A site that mixes hydrophobic side chains with hydroxyls and exposed backbone poses a double problem: a binder must cover the greasy parts while giving partners to the polar groups it takes away from water. Here the target is a Ner winged helix-turn-helix DNA-binding domain-containing protein from Rhodobacterales, and the binder is an antibody Fv. Binding has not been measured, and every structure and outcome below is a computed prediction.

Target sequence: MCQTDRYFASHQMLKAELQIRGTSLAQLSRDLGVSAAALTLVGQGKMRSATIEKALAEAAGTTPEQLWPGRDKKGSEMD

Starting design: VH: QVQLVQSGAEVKKPGSSVKVSCKASGYTSTINVIHWVRQAPGQGLEWIGYILIKDGYTEYNQKFKDKATITADESTNTAYMELSSLRSEDTAVYYCARFIYPYYYWGQGTLVTVSS VL: DIQMTQSPSTLSASVGDRVTITCSASSSISSVHWYQQKPGKAPKLLIYTVSNLASGVPARFSGSGSGTEFTLTISSLQPDDFATYYCHQNYGSPLTFGQGTKVEVK

Backbone model:
């Protein structure tokens, strides 16, 4: 299983958490000045941005480590 | 209050490159996103791409992916756009802009003229 | 890509006229912004998020719409309003502008 598939379930939970908190990726896109596509790609772990990762975690009331567990450790590999 | 100050006009020959700067000043959030937009003479506005100054994340309009390279220097809060392999159709005013809800700020524009 | 199509491309009007400019998106979008641009100057924000008037913009400007159809209205055109107007979406990638509407003296 590739690394990006490992984060897919977490991204769906992120979107649900944003809805519970009364916001959305669309609203964050407007608040941050980035595209909704950028938020999705970073949220899914397919692209990296420390700024976007921090913003997504804060909006969901969690940390980057909880959204993308173990990713910032040395070397993540596909099997 | 955010202000965006761009480098001055450039006259370039075909085949050369140019690097336009955009210095952001004034306090904003910890997220500082700078967009680049061009306007060719007598034409409308075209989005080129943006950069997040703090981490260097970029997104490009595919039309400009082979033409423009967007970079930043966090220590000076400055974004740069380099245009490569200049051709006469690259003659335009290039704007930097900040599109942060609900406020939008534009730099004054940088005219790049490409002629023999 | 989300295409933004403005109409008309050019509009001839007199002071006091009611002016309406439309912007059609190729797919549903949540918000549109409107800019005014005069020759040699950067665009200036008029309306953000469909209908909110930007600071310092006269009340004769208004915006409306939803889904794919949006309008900018100038209720009584003033001499300062002869300019080019652009709609803009910054939700989808690439970010796109309408082609512009030049409002000129009849």
């Amino acid at each position: 299983m590739c690394q990006t598939d490992r984060y897919f379930a977490s991204h769906q939970m992120l979107k649900a958490e944003l809805q519970i908190r009364g916001t959305s990726l669309a609203q964050l896109s407007r608040d941050l000045g980035v595209s909704a596509a950028a938020l999705t790609l970073v949220g899914q772990g397919k692209m990296r941005s420390a700024t976007i990762e921090k913003a997504l975690a804060e909006a969901a009331g969690t940390t980057p480590e909880q959204l993308w567990p173990g990713r910032d450790k040395k070397g993540s590999e596909m099997d | 209050q955010v202000q965006l100050v761009q480098s001055g006009a450039e006259v370039k020959k075909p085949g050369s490159s140019v690097k336009v700067s955009c210095k952001a000043s004034g306090y904003t959030s910890t997220i500082n996103v700078i967009h680049w937009v061009r306007q060719a003479p007598g034409q409308g506005l075209e989005w080129i791409g943006y950069i997040l100054i703090k981490d260097g994340y970029t997104e490009y309009n595919q039309k400009f992916k082979d033409k423009a390279t967007i970079t930043a220097d966090e220590s000076t809060n400055t974004a740069y756009m380099e245009l490569s392999s200049l051709r006469s159709e690259d003659t335009a005013v290039y704007y930097c802009a900040r599109f942060i809800y609900p406020y939008y700020y534009w730099g004054q524009g940088t005219l790049v003229t490409v002629s023999s | 890509d989300i295409q933004m199509t403005q109409s008309p491309s050019t509009l001839s009007a007199s002071v006091g006229d009611r002016v309406t400019i439309t912007c059609s998106a190729s797919s549903s979008i949540s918000s549109v912004h409107w800019y005014q641009q005069k020759p040699g100057k950067a665009p200036k924000l008029l309306i953000y998020t469909v209908s909110n008037l930007a600071s310092g913009v006269p009340a004769r400007f208004s915006g409306s719409g939803s889904g794919t159809e949006f309008t900018l209205t100038i209720s009584s055109l003033q001499p300062d309003d002869f300019a080019t107007y652009y709609c803009h979406q910054n939700y989808g990638s690439p970010l796109t502008f309408g082609q512009g509407t030049k409002v000129e003296v009849k």

Numbering is sequential along each chain and follows no antibody scheme. The site lies mainly on target residues Ser29 to Ala38 and Met47 to Ile52. Each variant is compared with the reference, the best design so far.

## Heavy-chain tyrosine 57 to asparagine

The tyrosine 57 to asparagine variant is predicted to perform worse than the reference. In CDR-H2, the ring rests against target Ala38, Val42, Met47, Ser49 and Ile52. Asparagine yields no reliable pose, probably because a small amide cannot cover this largely hydrophobic patch.

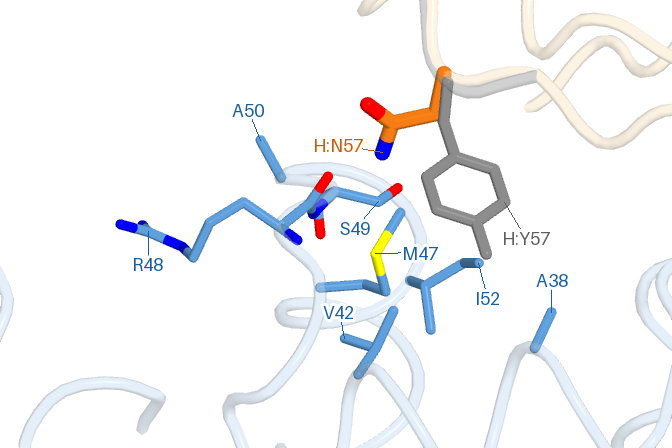
Heavy-chain tyrosine 57 (gray) to asparagine (orange), overlaid on the earlier pose, with target residues including Ala38, Met47 and Ile52 in blue. Each close-up shows one of several predicted models, with close polar atoms joined by dashes; the text goes by what most predictions agree on, which may be fewer bonds.

## Heavy-chain aspartate 55 to threonine

Modeled here is aspartate 55 to threonine, which appears to impair binding. This CDR-H2 aspartate hydrogen-bonds to target Ser49 and Thr51 and to the backbone of Ala50 and Thr51. With threonine the docking is uncertain; a lone hydroxyl presumably cannot sustain the carboxylate's network.

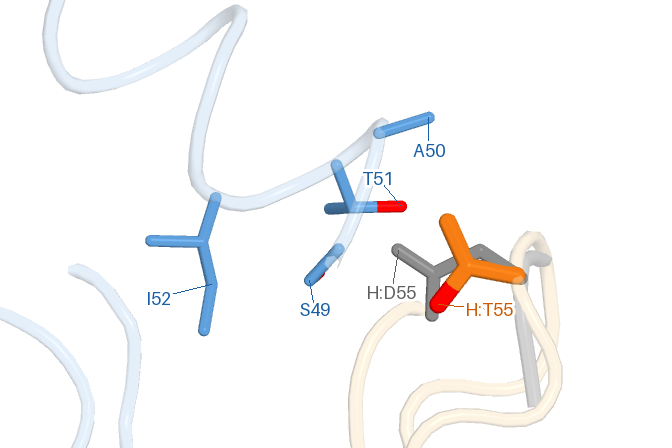
Heavy-chain aspartate 55 to threonine, overlaid on the earlier pose beside target Ser49, Ala50 and Thr51.

## Heavy-chain tyrosine 101 to serine

Tyrosine 101 to serine, in CDR-H3, is predicted to enhance affinity. Serine gives up packing against target Arg30 but keeps the backbone-to-backbone hydrogen bond with it, and heavy-chain Val33 gains contact with target Val34. That bond needs no ring, and less bulk may let neighboring residues settle closer. The replacement is carried forward.

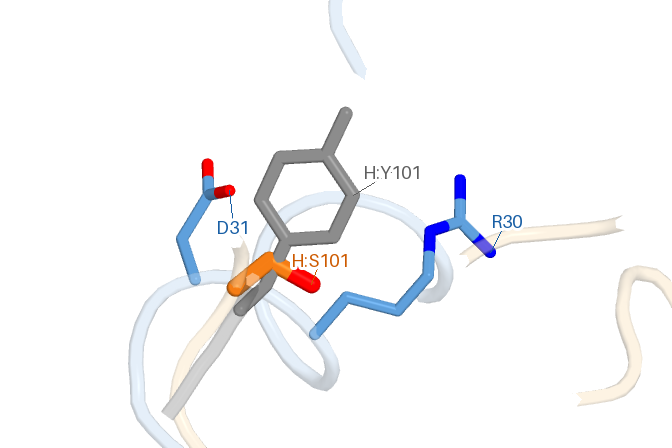
Heavy-chain tyrosine 101 to serine, with target Arg30 and Asp31.

## Heavy-chain tyrosine 57 to asparagine, alongside Ser101

On the new reference, tyrosine 57 to asparagine seems to hurt predicted binding badly. The ring covers target Ala38, Met47, Ser49 and Ile52, and without it the antibody again has no dependable placement.

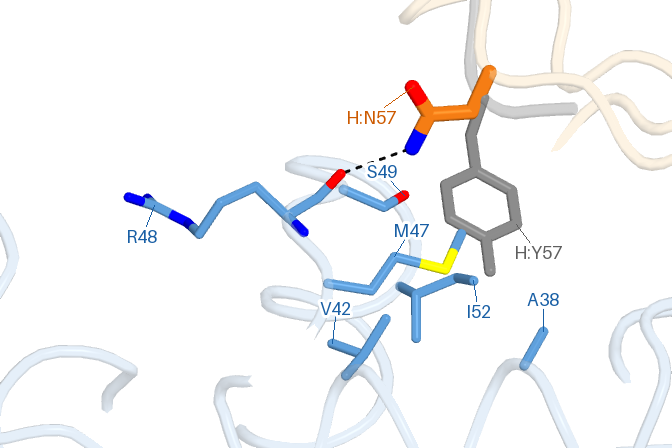
Heavy-chain tyrosine 57 to asparagine, near target Ala38, Met47, Ser49 and Ile52.

## Heavy-chain tyrosine 57 to methionine

The tyrosine 57 to methionine variant is expected to fall behind the reference. Methionine keeps target Met47 and Ile52 but loses Ala38 and Ser49. Heavy-chain Leu52 also leaves target Val34, and light-chain Ser30 loses its hydrogen bond to target Arg30. A flexible hydrophobic chain seems only a partial substitute for a ring.

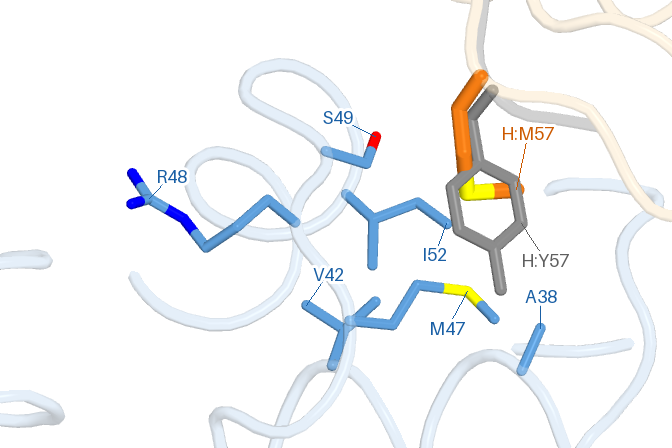
Heavy-chain tyrosine 57 to methionine, near target Ala38, Met47 and Ile52.

## Heavy-chain isoleucine 100 to valine

When isoleucine 100 to valine is modeled, binding appears to improve. The CDR-H3 isoleucine packs against target Leu32, whereas the smaller valine only grazes Arg30 through Gly33. Heavy-chain Val33 meanwhile moves from target Val34 to Gly33. These contacts do not clearly explain the gain. Val100 joins Ser101 in the reference.

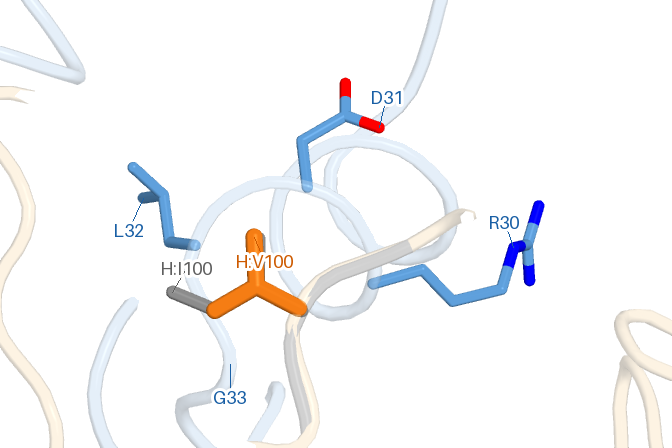
Heavy-chain isoleucine 100 to valine, with target Arg30 through Gly33.

## Heavy-chain tyrosine 57 to threonine

Tyrosine 57 to threonine greatly reduces predicted affinity. The ring's contacts with target Ala38, Met47, Ser49 and Ile52 give way to an uncertain pose. Threonine has a hydroxyl too, but probably lacks the necessary reach and surface.

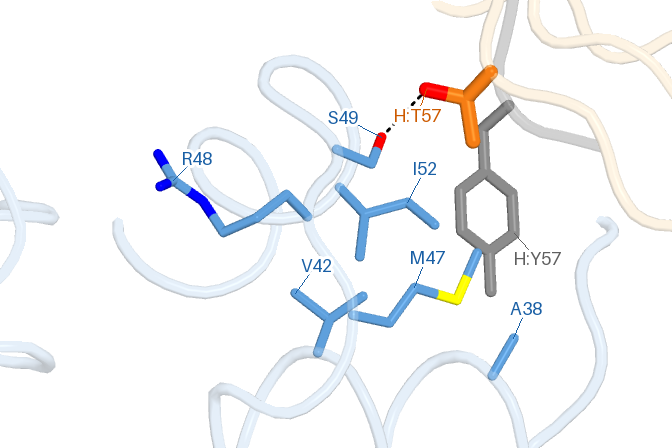
Heavy-chain tyrosine 57 to threonine, beside target Ala38, Met47 and Ser49.

## Heavy-chain tyrosine 50 to methionine

Changing tyrosine 50 to methionine seems to hurt in the model. This CDR-H2 ring lies against target Val34, which methionine scarcely reaches. Heavy-chain Ile31 gains contact with target Thr51, but light-chain Ser31 loses a hydrogen bond to target Arg30. Poorer cover of Val34 is a plausible cause.

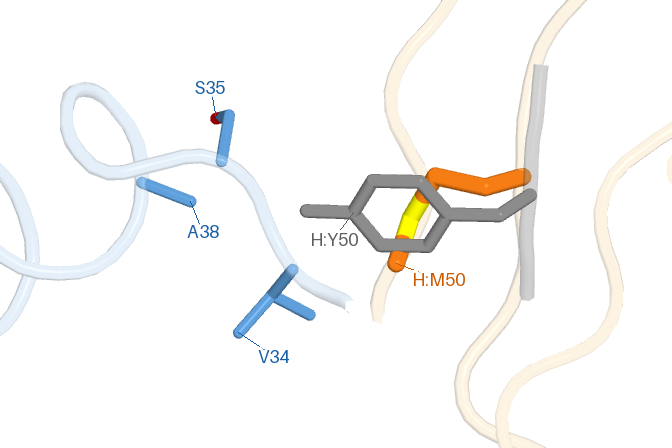
Heavy-chain tyrosine 50 to methionine, with target Val34, Ser35 and Ala38.

## Heavy-chain tyrosine 57 to valine

The tyrosine 57 to valine variant is predicted to perform far worse than the reference. Valine retains target Ser49 but loses the hydrophobic partners Ala38, Met47 and Ile52. Being nonpolar is apparently little use when the side chain is too short.

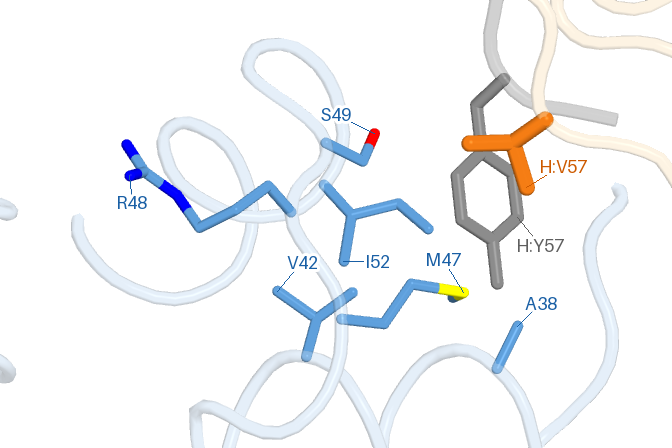
Heavy-chain tyrosine 57 to valine, near target Ala38, Met47, Ser49 and Ile52.

## Heavy-chain glutamate 59 to glutamine

Here the model tests glutamate 59 to glutamine, which appears to impair binding severely. The CDR-H2 glutamate hydrogen-bonds to target Ser35, while glutamine produces no trustworthy complex. Their shapes are nearly identical, suggesting that the charged carboxylate, a stronger acceptor, matters.

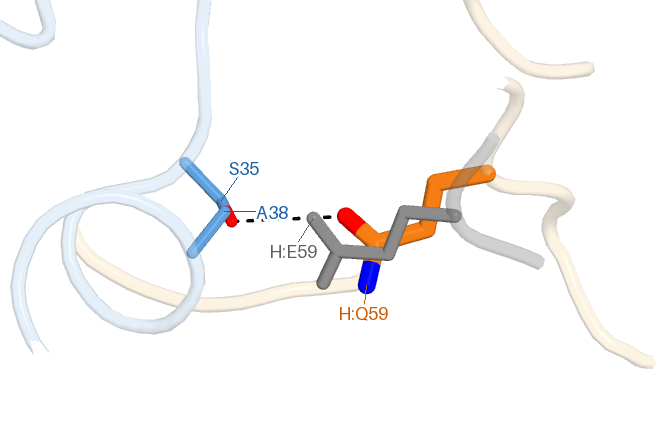
Heavy-chain glutamate 59 to glutamine, with target Ser35 and Ala38.

## Heavy-chain glutamate 59 to valine

Glutamate 59 to valine is computed to be strongly affinity-reducing. Valine's side chain cannot hydrogen-bond to target Ser35, which may explain why no convincing pose emerges.

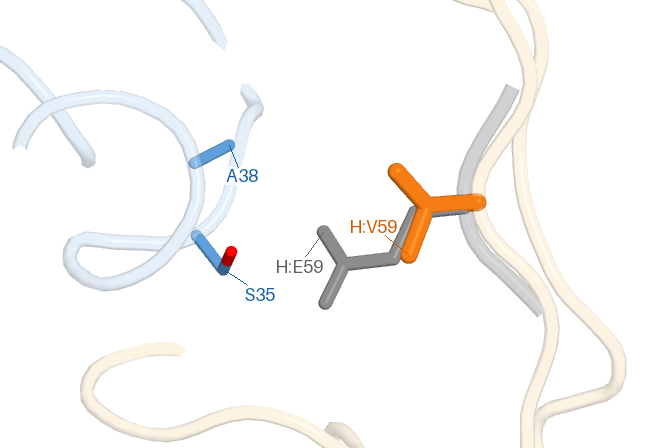
Heavy-chain glutamate 59 to valine, overlaid on the earlier pose beside target Ser35 and Ala38.

## Light-chain serine 93 to tryptophan

Serine 93 to tryptophan, in CDR-L3, seems to help predicted binding. Serine merely brushes target Ser35. Tryptophan lies across Gly33, Val34 and Ser35 and hydrogen-bonds to Ser29. An indole plausibly suits this spot, offering a flat face for the loop and an NH for the hydroxyl.

The pose shifts as well. Heavy-chain Tyr50 and Ser101 gain hydrogen bonds to the backbone of target Ser35 and Asp31, respectively, and heavy-chain Ile31 meets target Thr51. Heavy-chain Val33, Leu52 and Tyr57 lose their respective contacts with target Gly33, Val34 and Ser49. Trp93 enters the reference.

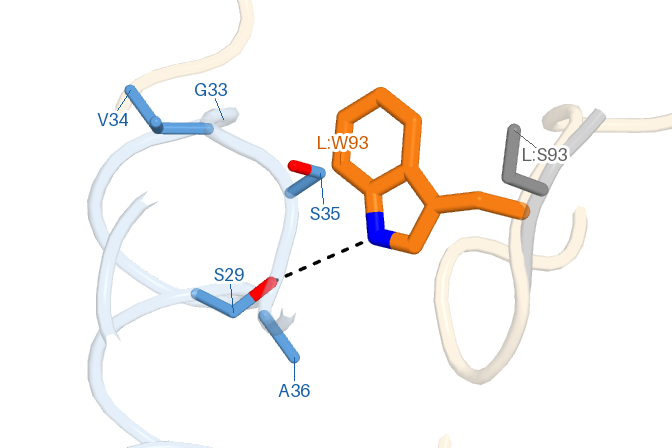
Light-chain serine 93 to tryptophan, with the old binder overlaid on the new pose, near target Ser29 and Gly33 through Ala36.

## Heavy-chain tyrosine 50 to valine

The tyrosine 50 to valine variant is expected to do much worse than the reference. Tyrosine now both covers target Val34 and bonds to the Ser35 backbone. Valine, short and without a hydroxyl, probably does neither, and the pose becomes unreliable.

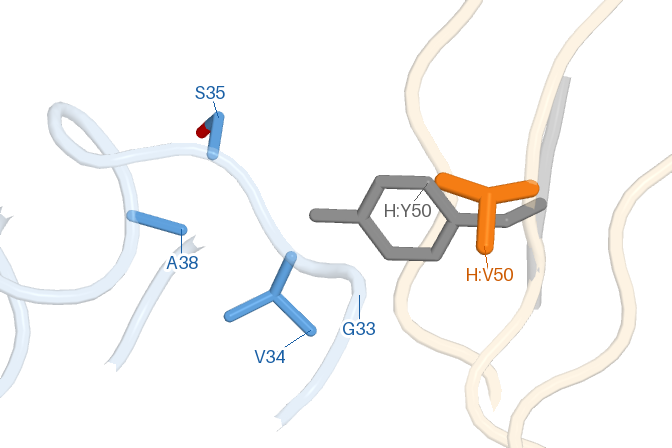
Heavy-chain tyrosine 50 to valine, beside target Gly33, Val34 and Ser35.

## Light-chain leucine 95 to alanine

In the model, leucine 95 to alanine appears to weaken binding. Neither residue at this CDR-L3 position touches the target consistently, so contacts offer no explanation. Leucine may support the antibody's own loops.

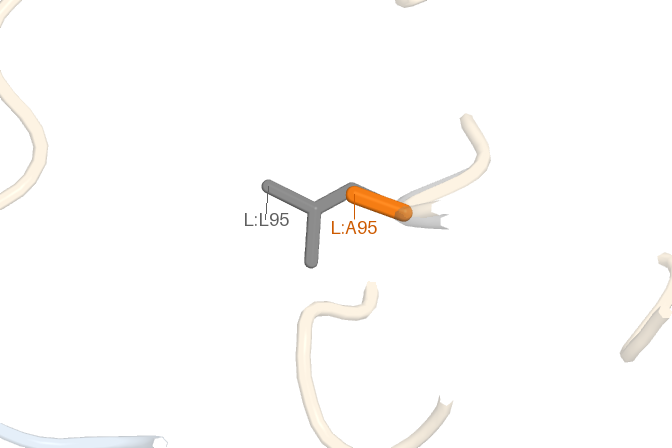
Light-chain leucine 95 to alanine, with no target residue near enough to draw.

## Heavy-chain serine 101 to tyrosine

Returning serine 101 to tyrosine lowers predicted affinity. Both residues pack against target Asp31 and share a backbone hydrogen bond with it, but light-chain Asn90 loses its bond to the backbone of target Arg30. As the earlier swap suggests, the ring may disturb its surroundings.

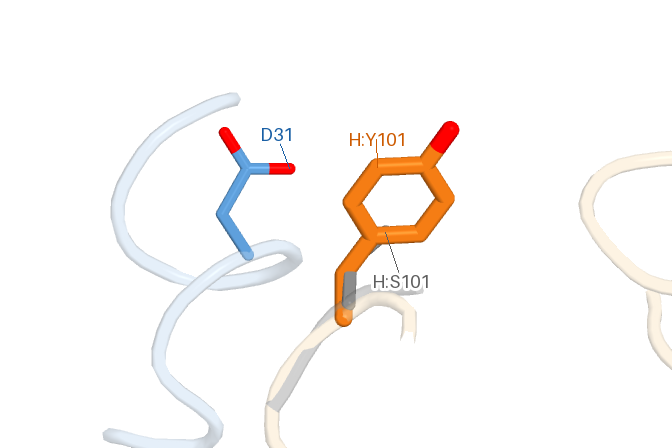
Heavy-chain serine 101 to tyrosine, with target Asp31.

## Heavy-chain glutamate 59 to serine

Glutamate 59 to serine seems to hurt greatly in the prediction. The hydrogen bond to target Ser35 gives way to an unsettled complex. Serine is polar, but presumably too short and lacking the needed charge.

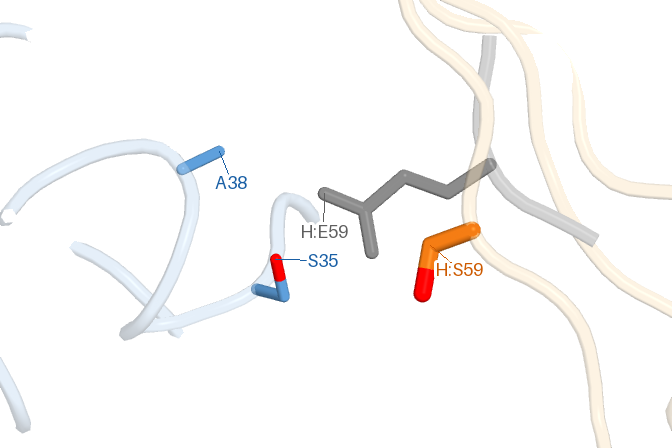
Heavy-chain glutamate 59 to serine, near target Ser35 and Ala38.

## Light-chain tryptophan 93 to aspartate

The tryptophan 93 to aspartate variant is predicted to fall far below the reference. It removes the indole that bonds to target Ser29 and covers Gly33 through Ser35, and no clear pose results. A small charged group likely cannot replace that broad surface.

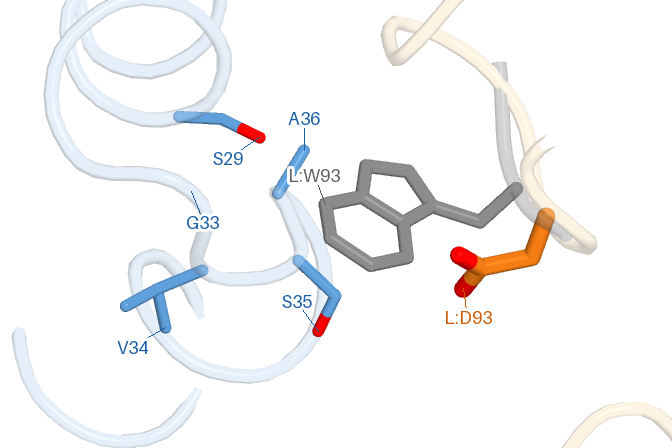
Light-chain tryptophan 93 to aspartate, overlaid on the earlier pose near target Ser29 and Gly33 through Ala36.

## Heavy-chain tyrosine 57 to isoleucine

Modeling tyrosine 57 to isoleucine suggests a large loss of binding. Isoleucine keeps target Met47 but trades Ala38 for Ser49. Heavy-chain Tyr50 gains a hydrogen bond to target Ser35, while heavy-chain Ser101 stops packing against target Asp31. A branched side chain seems a poor stand-in for the long, flat ring.

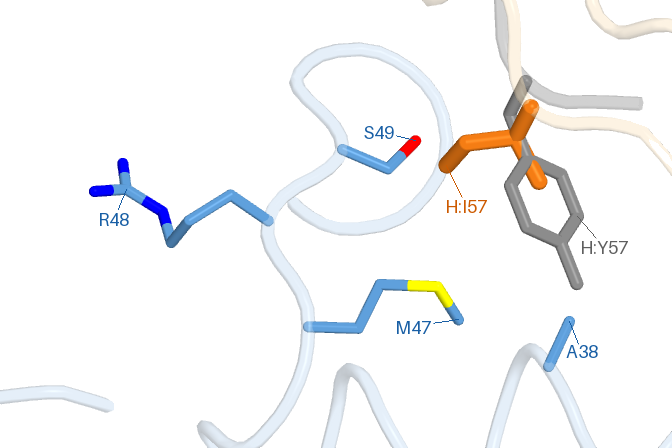
Heavy-chain tyrosine 57 to isoleucine, with target Ala38, Met47 and Ser49.

## What this target wants

The best design combines heavy-chain tyrosine 101 to serine, heavy-chain isoleucine 100 to valine and light-chain serine 93 to tryptophan. It is predicted to be far better than the start, with a confidently modeled interface.

Final design: VH: QVQLVQSGAEVKKPGSSVKVSCKASGYTSTINVIHWVRQAPGQGLEWIGYILIKDGYTEYNQKFKDKATITADESTNTAYMELSSLRSEDTAVYYCARFVSPYYYWGQGTLVTVSS VL: DIQMTQSPSTLSASVGDRVTITCSASSSISSVHWYQQKPGKAPKLLIYTVSNLASGVPARFSGSGSGTEFTLTISSLQPDDFATYYCHQNYGWPLTFGQGTKVEVK

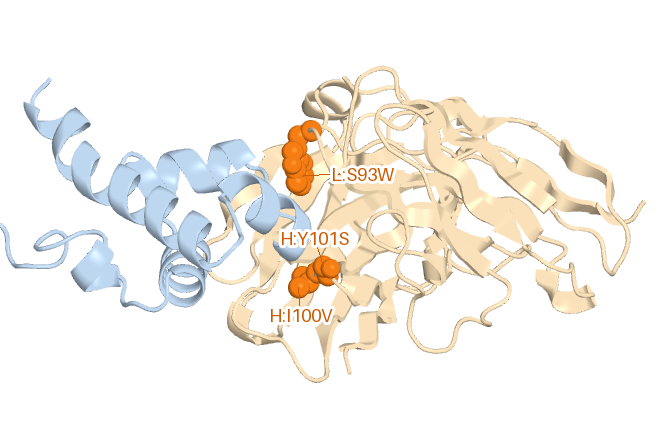
The whole final complex, with the target pale blue, the binder pale orange and the replaced side chains as orange spheres.

The predictions favor aromatic rings over the target's hydrophobic surfaces: heavy-chain Tyr57 on Ala38 and Met47, heavy-chain Tyr50 on Val34, and light-chain Trp93 across Gly33 to Ser35. The latter two also supply hydrogen bonds. For the target's hydroxyls at Ser49, Thr51 and Ser35, they favor the carboxylates of heavy-chain Asp55 and Glu59. In CDR-H3, they prefer the smaller Val100 and Ser101, with the backbone doing the hydrogen bonding.

The predictions argue against swapping those rings for aliphatic or small polar side chains, neutralizing either carboxylate, or restoring tyrosine at heavy-chain position 101. They also favor keeping light-chain Leu95, even though it has no lasting contact with the target.